Student: Which surface does the binder cover? The target is a Paenibacillus protein of the alkyl hydroperoxide reductase/thiol-specific antioxidant family, and the binder is a nanobody, numbered sequentially along its chain.

Target: MSTDDRMDRRRVAYFWASWCNPCVNELPLLNEAYKLSDVEMLAINVGENKETAQKFVDRYELEFPIVLDSDLNIKQNYQVVGMPLTVLIDEDGTMVERHEGELTEMEDILNFMARIKRDEKKLLRFQIK

Starting binder: EVQLVESGGGLVQAGDSLRLSCTASGRISSTDEMAWFRQAPGKEREFVSVILSILNVRDYADSVRGRFSISADSAKNTVYLQMNSLKPEDTAVYYCAVQSQLYYWLKGVNEDDYHWGQGTQVTVSS

This is the structural model for those sequences.
């Protein structure tokens, strides 16, 4: 009987827009954290077109994927109100944890990303205030 | 460099079903956007369906919604298009496509960013 060592496929999703200064300020730090970890991540650009998002991809040499949520469907599905928003999502796309607001230090970003490794089922009890 | 190979096409009757497969030579990540497009003779290539597994997002062109279903099997590096209730207007070469770095969205998708397979012919006779 083979053991499947598929890890929990939790990922980080980051919601941002070009008009959100704290979002844009976090992008290069987030990119550095992404390169230092083996975490799957994507950044969801809220309501903007490819040309707008591409400028920031080029400027910061972003290596994580960018998803354009031009129709705001993903924003609505995750009930995004304020940005930046960083979420942990499971393999079904369900949000299991969120951080609202800017993560301004590398340590904070890396600590949030590290929750993917230690949080299989035990973080299912998070509460929203 | 990813290479995509489509299979499963053929000649069928209206009302029949077919399942197309697209196998990638490299690993498909849950962050990769995988899509199906089709091109009928004398027409421009058109979007059919897309999947982005990390967000559990799937979408379809209006002309196929309710009849076609996209799915992925990451263990086999394969994306599927289940096509039910086929009509003669579904006759086309079907292409699998992938993009990994930048972007996706159905209604604003820029085809220049995709890697493309060679296509598989689907012919639906009445």

Tutor: It covers target strand residues R11, E40, L42, I44 and I66 to L68, with helix residues K50, I74 and Y78 and loop residue D71. The structures here are models, so every effect on binding is a prediction. Each step is compared with the reference, the best design so far.

Student: The first step is S30A, L52Y and N110F. Binder S30 hydrogen-bonds to target R11 and E40, L52 packs against target V67, and N110 grazes target K50. Is this predicted to be a better binder?

Tutor: No, it is predicted to be poorer. No reliable pose emerges, so the new contacts are unknown. Losing the serine hydroxyl or crowding position 52 could be responsible.

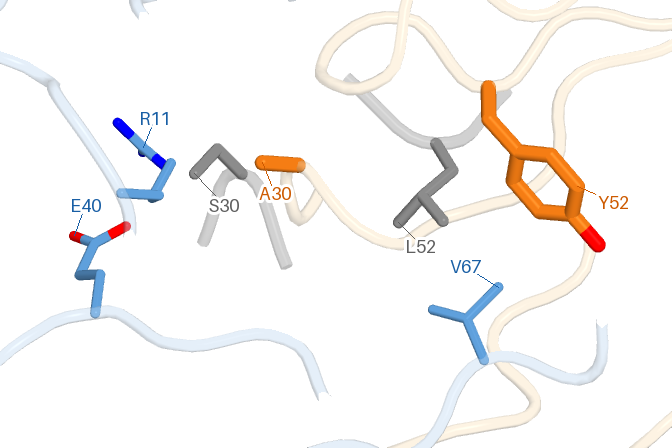
S30A and L52Y beside target R11, E40 and V67, with old side chains gray, new ones orange and target residues blue. These views use one predicted model apiece and draw its polar contacts as dashes; the text follows the consensus of the predictions, so the two can differ.

Student: Next come T31Q and L55V. Binder T31 rests on target E40 and L42, and L55 on target I44, I74 and Y78. Can I make these without losing predicted binding?

Tutor: Yes, predicted binding holds steady, though the pose is uncertain. Valine keeps position 55 hydrophobic, which may suffice. The reference stays.

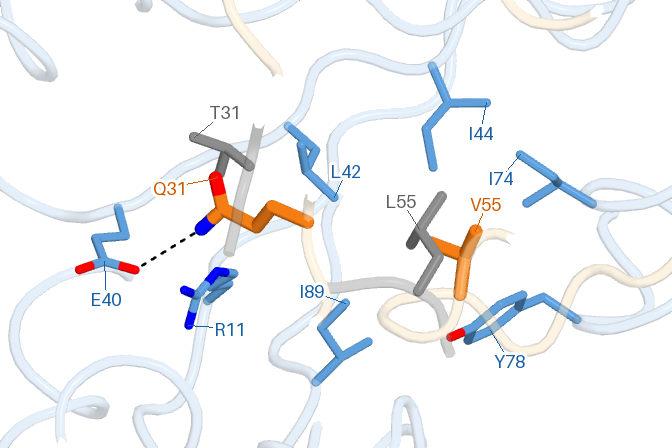
L55V and T31Q with target E40, L42, I44, I74 and Y78.

Student: Might the variant with S30L, S100L and Q101K be expected to bind more poorly? Binder S30 bonds to target R11 and E40, while S100 and Q101 brush the target around P65.

Tutor: No, similar binding is expected, and the reference stands. L30 keeps the packing on target R11 without the hydrogen bonds, and the other new residues make no lasting contact. The serine's bonds therefore seem dispensable here.

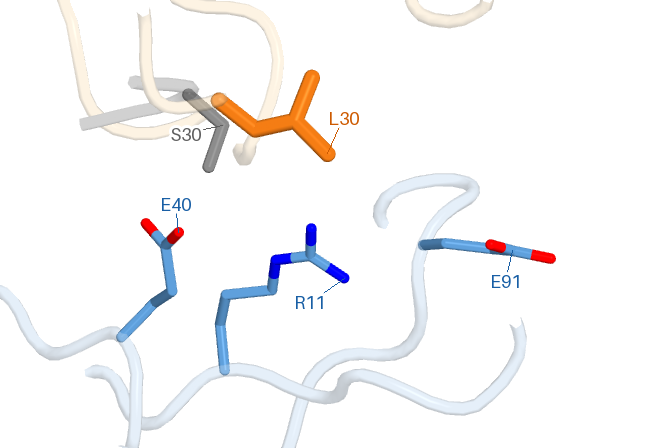
S30L with target R11 and E40.

Student: How do L55N, L102E and D113E alter recognition? Binder L55 sits against target I44, I74 and Y78, L102 against target I66, and D113 forms a salt bridge with target K50.

Tutor: Predicted recognition worsens, with no dependable pose. Polar groups replace leucines on hydrophobic surfaces, where they would probably shed water without finding partners.

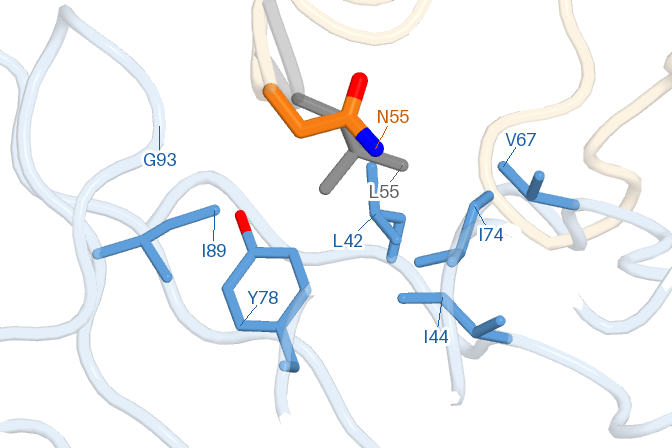
L55N laid onto the earlier design's pose, with target I44, I74 and Y78.

Student: True or false: the variant with L55P, L102I and Y103W is predicted to bind less tightly. In the reference, the binder's leucines pack as before, and its Y103 makes a backbone hydrogen bond with target I66.

Tutor: True, by prediction. The pose is unresolved, but proline has less reach than leucine and restricts the backbone, so it may fit the patch around target I74 badly.

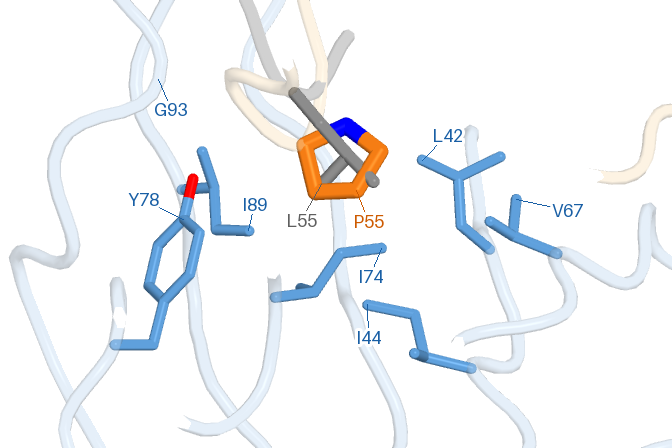
L55P with target I44, I74 and Y78.

Student: Is L55P with L102P expected to be a better binder? Again binder L55 leans on target I44, I74 and Y78, and L102 on target I66.

Tutor: No, it is predicted to be poorer, again without a trustworthy pose. L55P is common to this step and the previous one, which makes it suspect, although it never appears alone.

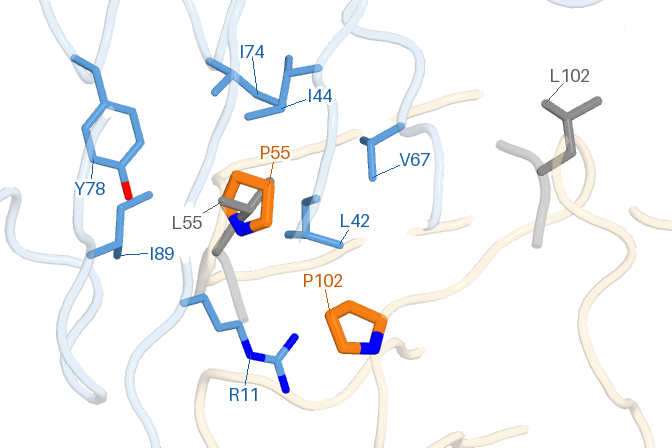
L55P and L102P with target L42, I44, V67, I74 and Y78.

Student: Can I make S29P, Y103I and Y104V without losing predicted binding? Binder S29 hydrogen-bonds to target E40, Y103 to the backbone of target I66, and Y104 only skims target I66 to L68.

Tutor: Yes, binding is expected to improve, and this becomes the reference. I103 nestles against target A53, Q54, V57 and L68. V104 packs on target V67 and pairs its backbone with I66 and L68. Beta-branched residues favor extended backbones, which may help CDR3 lie along that strand. P29 only grazes target E40, but binder R27 gains a salt bridge to it and S30 a backbone hydrogen bond.

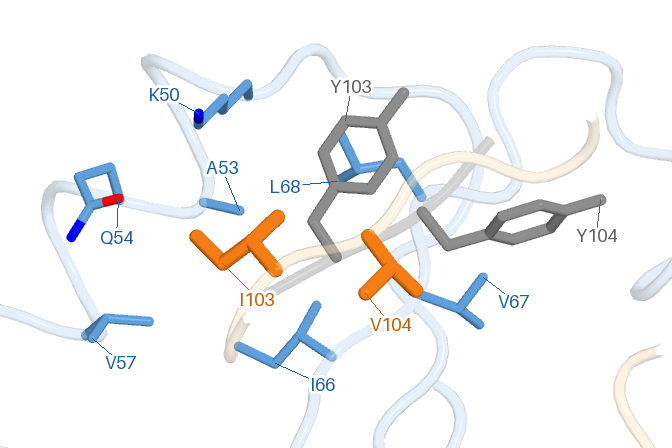
Y103I and Y104V with target A53, Q54, V57 and I66 to L68.

Student: Might the variant with L52V and I103V be expected to bind more poorly? Binder L52 now touches target L42 and V67, and I103 lies between the target's helix and L68.

Tutor: Yes, poorer binding is expected. V52 hardly reaches target L42, and V103 loses target A53 while touching K50. Salt bridges form to target D71 and K50, but binder R27 loses its bridge to E40. The shorter side chains probably fill the interface less well.

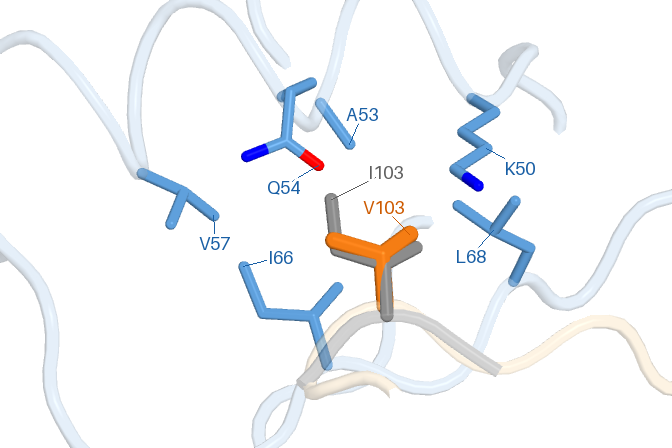
I103V with target K50, A53, Q54, V57 and L68.

Student: How do V57I, W105D and K107N alter recognition? Binder V57 brushes target I74, W105 rests on target L68, and K107 has no stable contact in this reference.

Tutor: Predicted recognition improves greatly, and all three carry forward. I57 packs on target I74, D105 still touches target L68, and N107 hydrogen-bonds to target D71. Binder I103 also reaches target K50. Fuller packing and a well-placed amide may both help, but their shares cannot be separated.

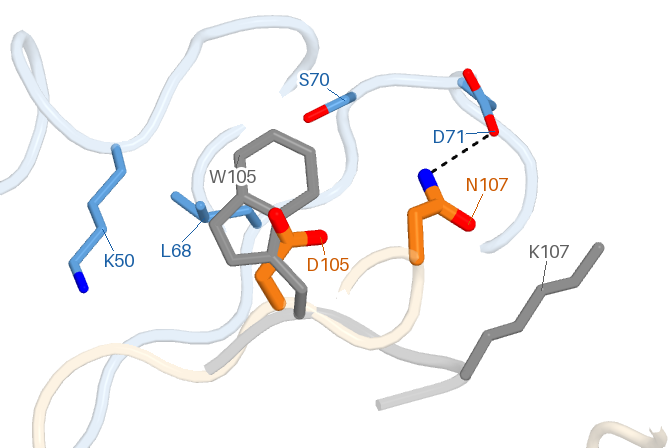
W105D and K107N with target K50, L68, S70 and D71.

Student: True or false: E33V with V109L is predicted to bind less tightly. Neither binder residue has a steady target contact.

Tutor: False, it is predicted to bind more tightly and becomes the reference. Neither new residue engages the target, and binder L102 loses its packing on target V57, so the contacts do not explain the gain.

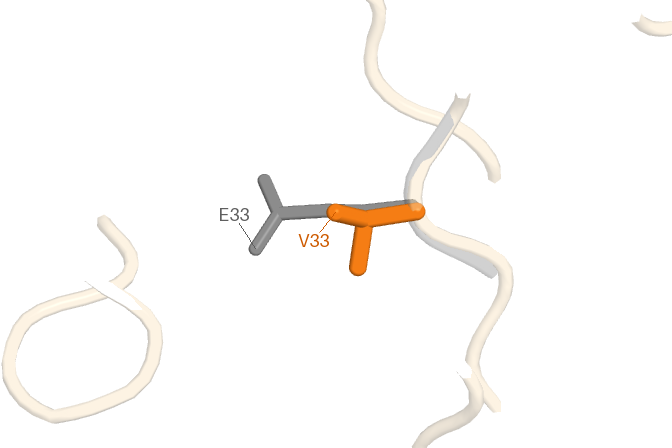
E33V, with no target residue near enough to draw.

Student: Is I54M with L106A predicted to make a better binder? Binder I54 packs against target R11 and L42, and L106 against target V67.

Tutor: No, it is predicted to be poorer. M54 adds target V12, and A106 makes a backbone bond with target L68 but gives up V67. Binder R27 and S30 also lose packing on target R9 and R11. The lost packing, or methionine's flexibility, may outweigh the additions.

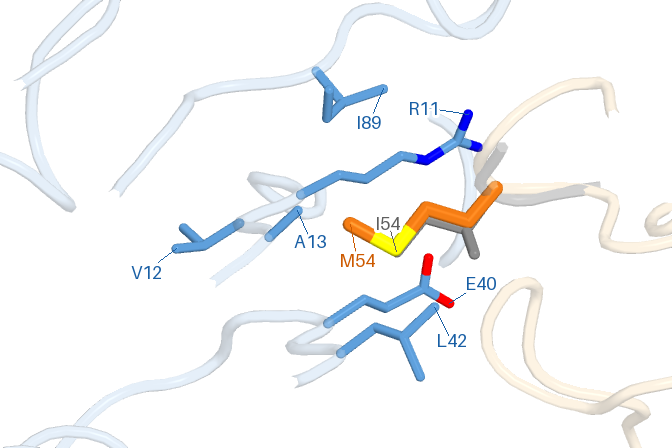
I54M with target R11, V12 and L42.

Student: Can I make L52V, N56Q and I103Y without losing predicted binding? Binder L52 now only skims target L42 and V67, N56 hydrogen-bonds to the backbone of target D92, and I103 contacts target K50, A53, Q54, V57 and L68.

Tutor: No, predicted binding drops sharply. V52 stays marginal, and Q56 touches target D92 and G93 without the hydrogen bond. Y103 bonds to target Q54 but loses A53, V57 and L68, suggesting that the ring fits this hollow poorly.

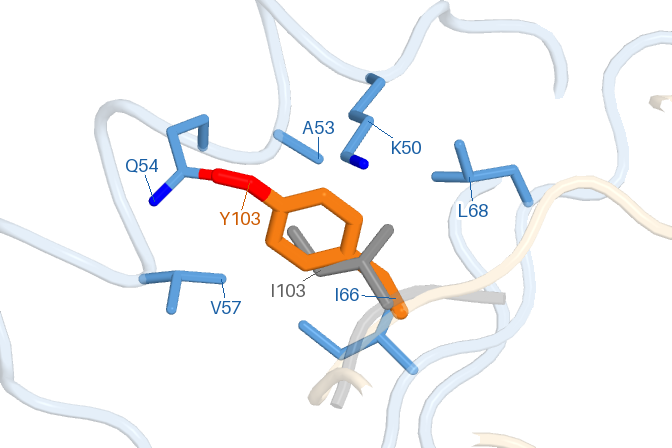
I103Y with target K50, A53, Q54, V57, I66 and L68.

Student: Might the variant with P29F, L102P and V104I be expected to bind more poorly? Binder P29 grazes target E40, L102 touches target E63 and pairs with the I66 backbone, and V104 pairs with target I66 and L68.

Tutor: No, binding is expected to be similar, so the reference stays. F29 packs on target R9 and E40, and I104 on target V67. P102 loses target E63, but the backbone pairing survives at both CDR3 positions, which may be what matters.

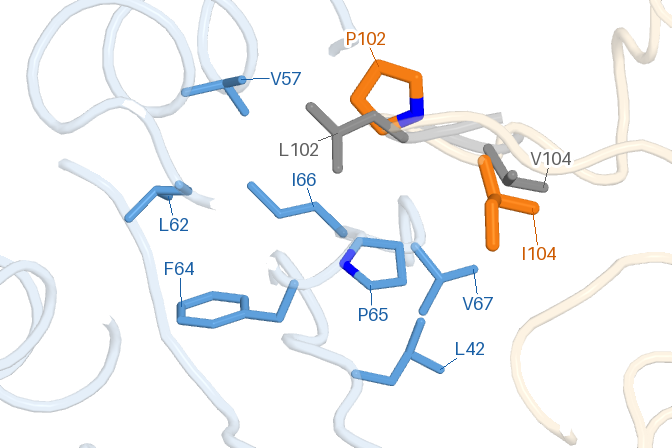
V104I and L102P with target P65, I66 and V67.

Student: How do T31S, I103Y and V104Y alter recognition? Binder T31 lies on target L42 and P65, I103 in its hollow, and V104 along the target's I66 to L68 backbone.

Tutor: Predicted recognition becomes far worse. S31 loses target P65, while Y104 keeps the backbone pairing. Y103 again loses target A53 and L68, so its bulk is a plausible cause shared with the earlier sharp drop.

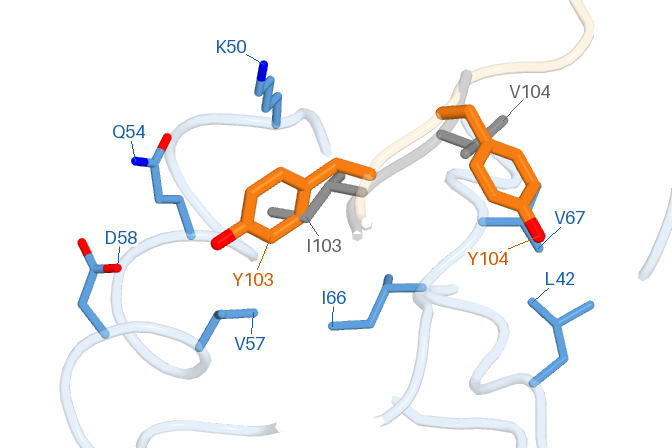
I103Y and V104Y with target K50, Q54, V57, I66 and V67.

Student: True or false: the variant with P29L, I103S and N107I is predicted to bind less tightly. Binder P29 brushes target E40, I103 fills the hollow, and N107 bonds to target D71.

Tutor: True, far less tightly by prediction, and the pose shifts. L29 packs on target E40, but S103 scarcely reaches target I66, I107 has no lasting contact, and binder V104 loses its bond to I66. Serine is probably too small and polar to anchor the loop, and isoleucine's side chain cannot hydrogen-bond to D71.

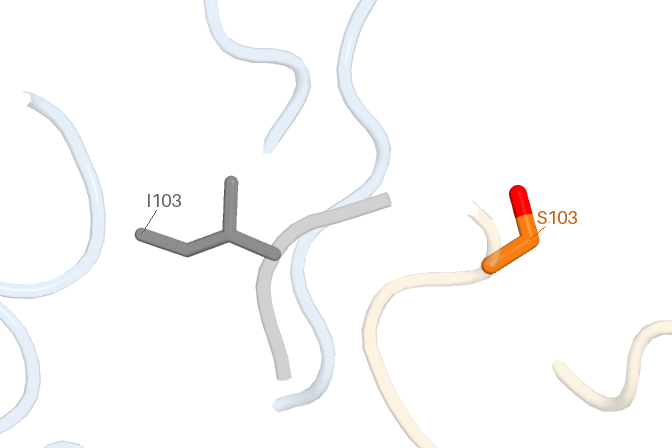
I103S, with the old binder laid onto the new pose and no target residue near enough to draw.

Student: Are R27Y, I103T and N107R expected to make a better binder? Binder R27 bridges to target E40 while lying against the like-charged R9, I103 occupies the hollow, and N107 bonds to target D71.

Tutor: No, it is predicted to be poorer. Y27 makes no steady contact. T103 hydrogen-bonds to target Q54 but loses A53 and V57, and R107 forms a salt bridge with target D71. The new polar contacts apparently cannot repay the lost packing and E40 bridge.

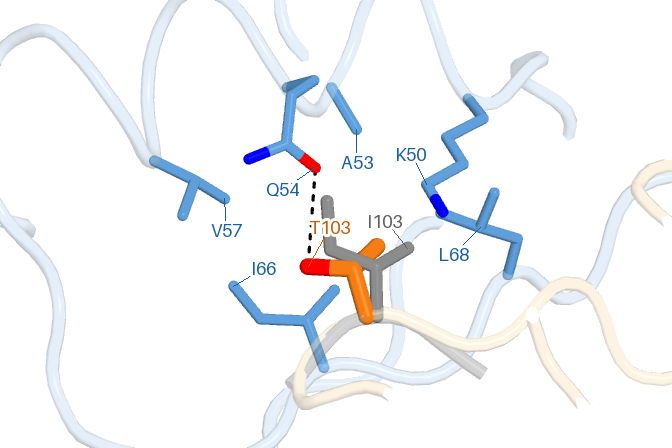
I103T with target K50, A53, Q54, V57, I66 and L68.

Student: Which design is best overall?

Tutor: The one carrying S29P, E33V, V57I, Y103I, Y104V, W105D, K107N and V109L. Its modelled interface is confident, and it is predicted to bind far better than the start.

Final binder: EVQLVESGGGLVQAGDSLRLSCTASGRIPSTDVMAWFRQAPGKEREFVSVILSILNIRDYADSVRGRFSISADSAKNTVYLQMNSLKPEDTAVYYCAVQSQLIVDLNGLNEDDYHWGQGTQVTVSS

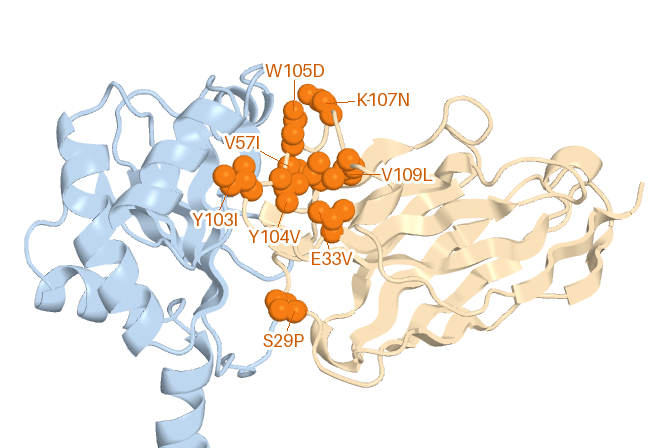
The whole final complex, with the target pale blue, the binder pale orange and side chains that differ from the start as orange spheres.

Student: What does this target want from a binder?

Tutor: The predictions favor a CDR3 that pairs its backbone with target I66 and L68, with valine or isoleucine at binder 104. They favor isoleucine at binder 103, against target A53, V57 and L68. In CDR2 they favor aliphatic residues at 54, 55 and 57, covering target L42, I44, I74 and Y78. Around the edge, binder R27 suits target E40, N56 the D92 backbone, and N107 target D71.

They disfavor tyrosine or smaller side chains at binder 103, asparagine or proline at 55, and trimming L52 or L106. Since these substitutions all come in combinations, each preference is an inference. Added salt bridges or hydrogen bonds do not appear to make up for lost hydrophobic fit.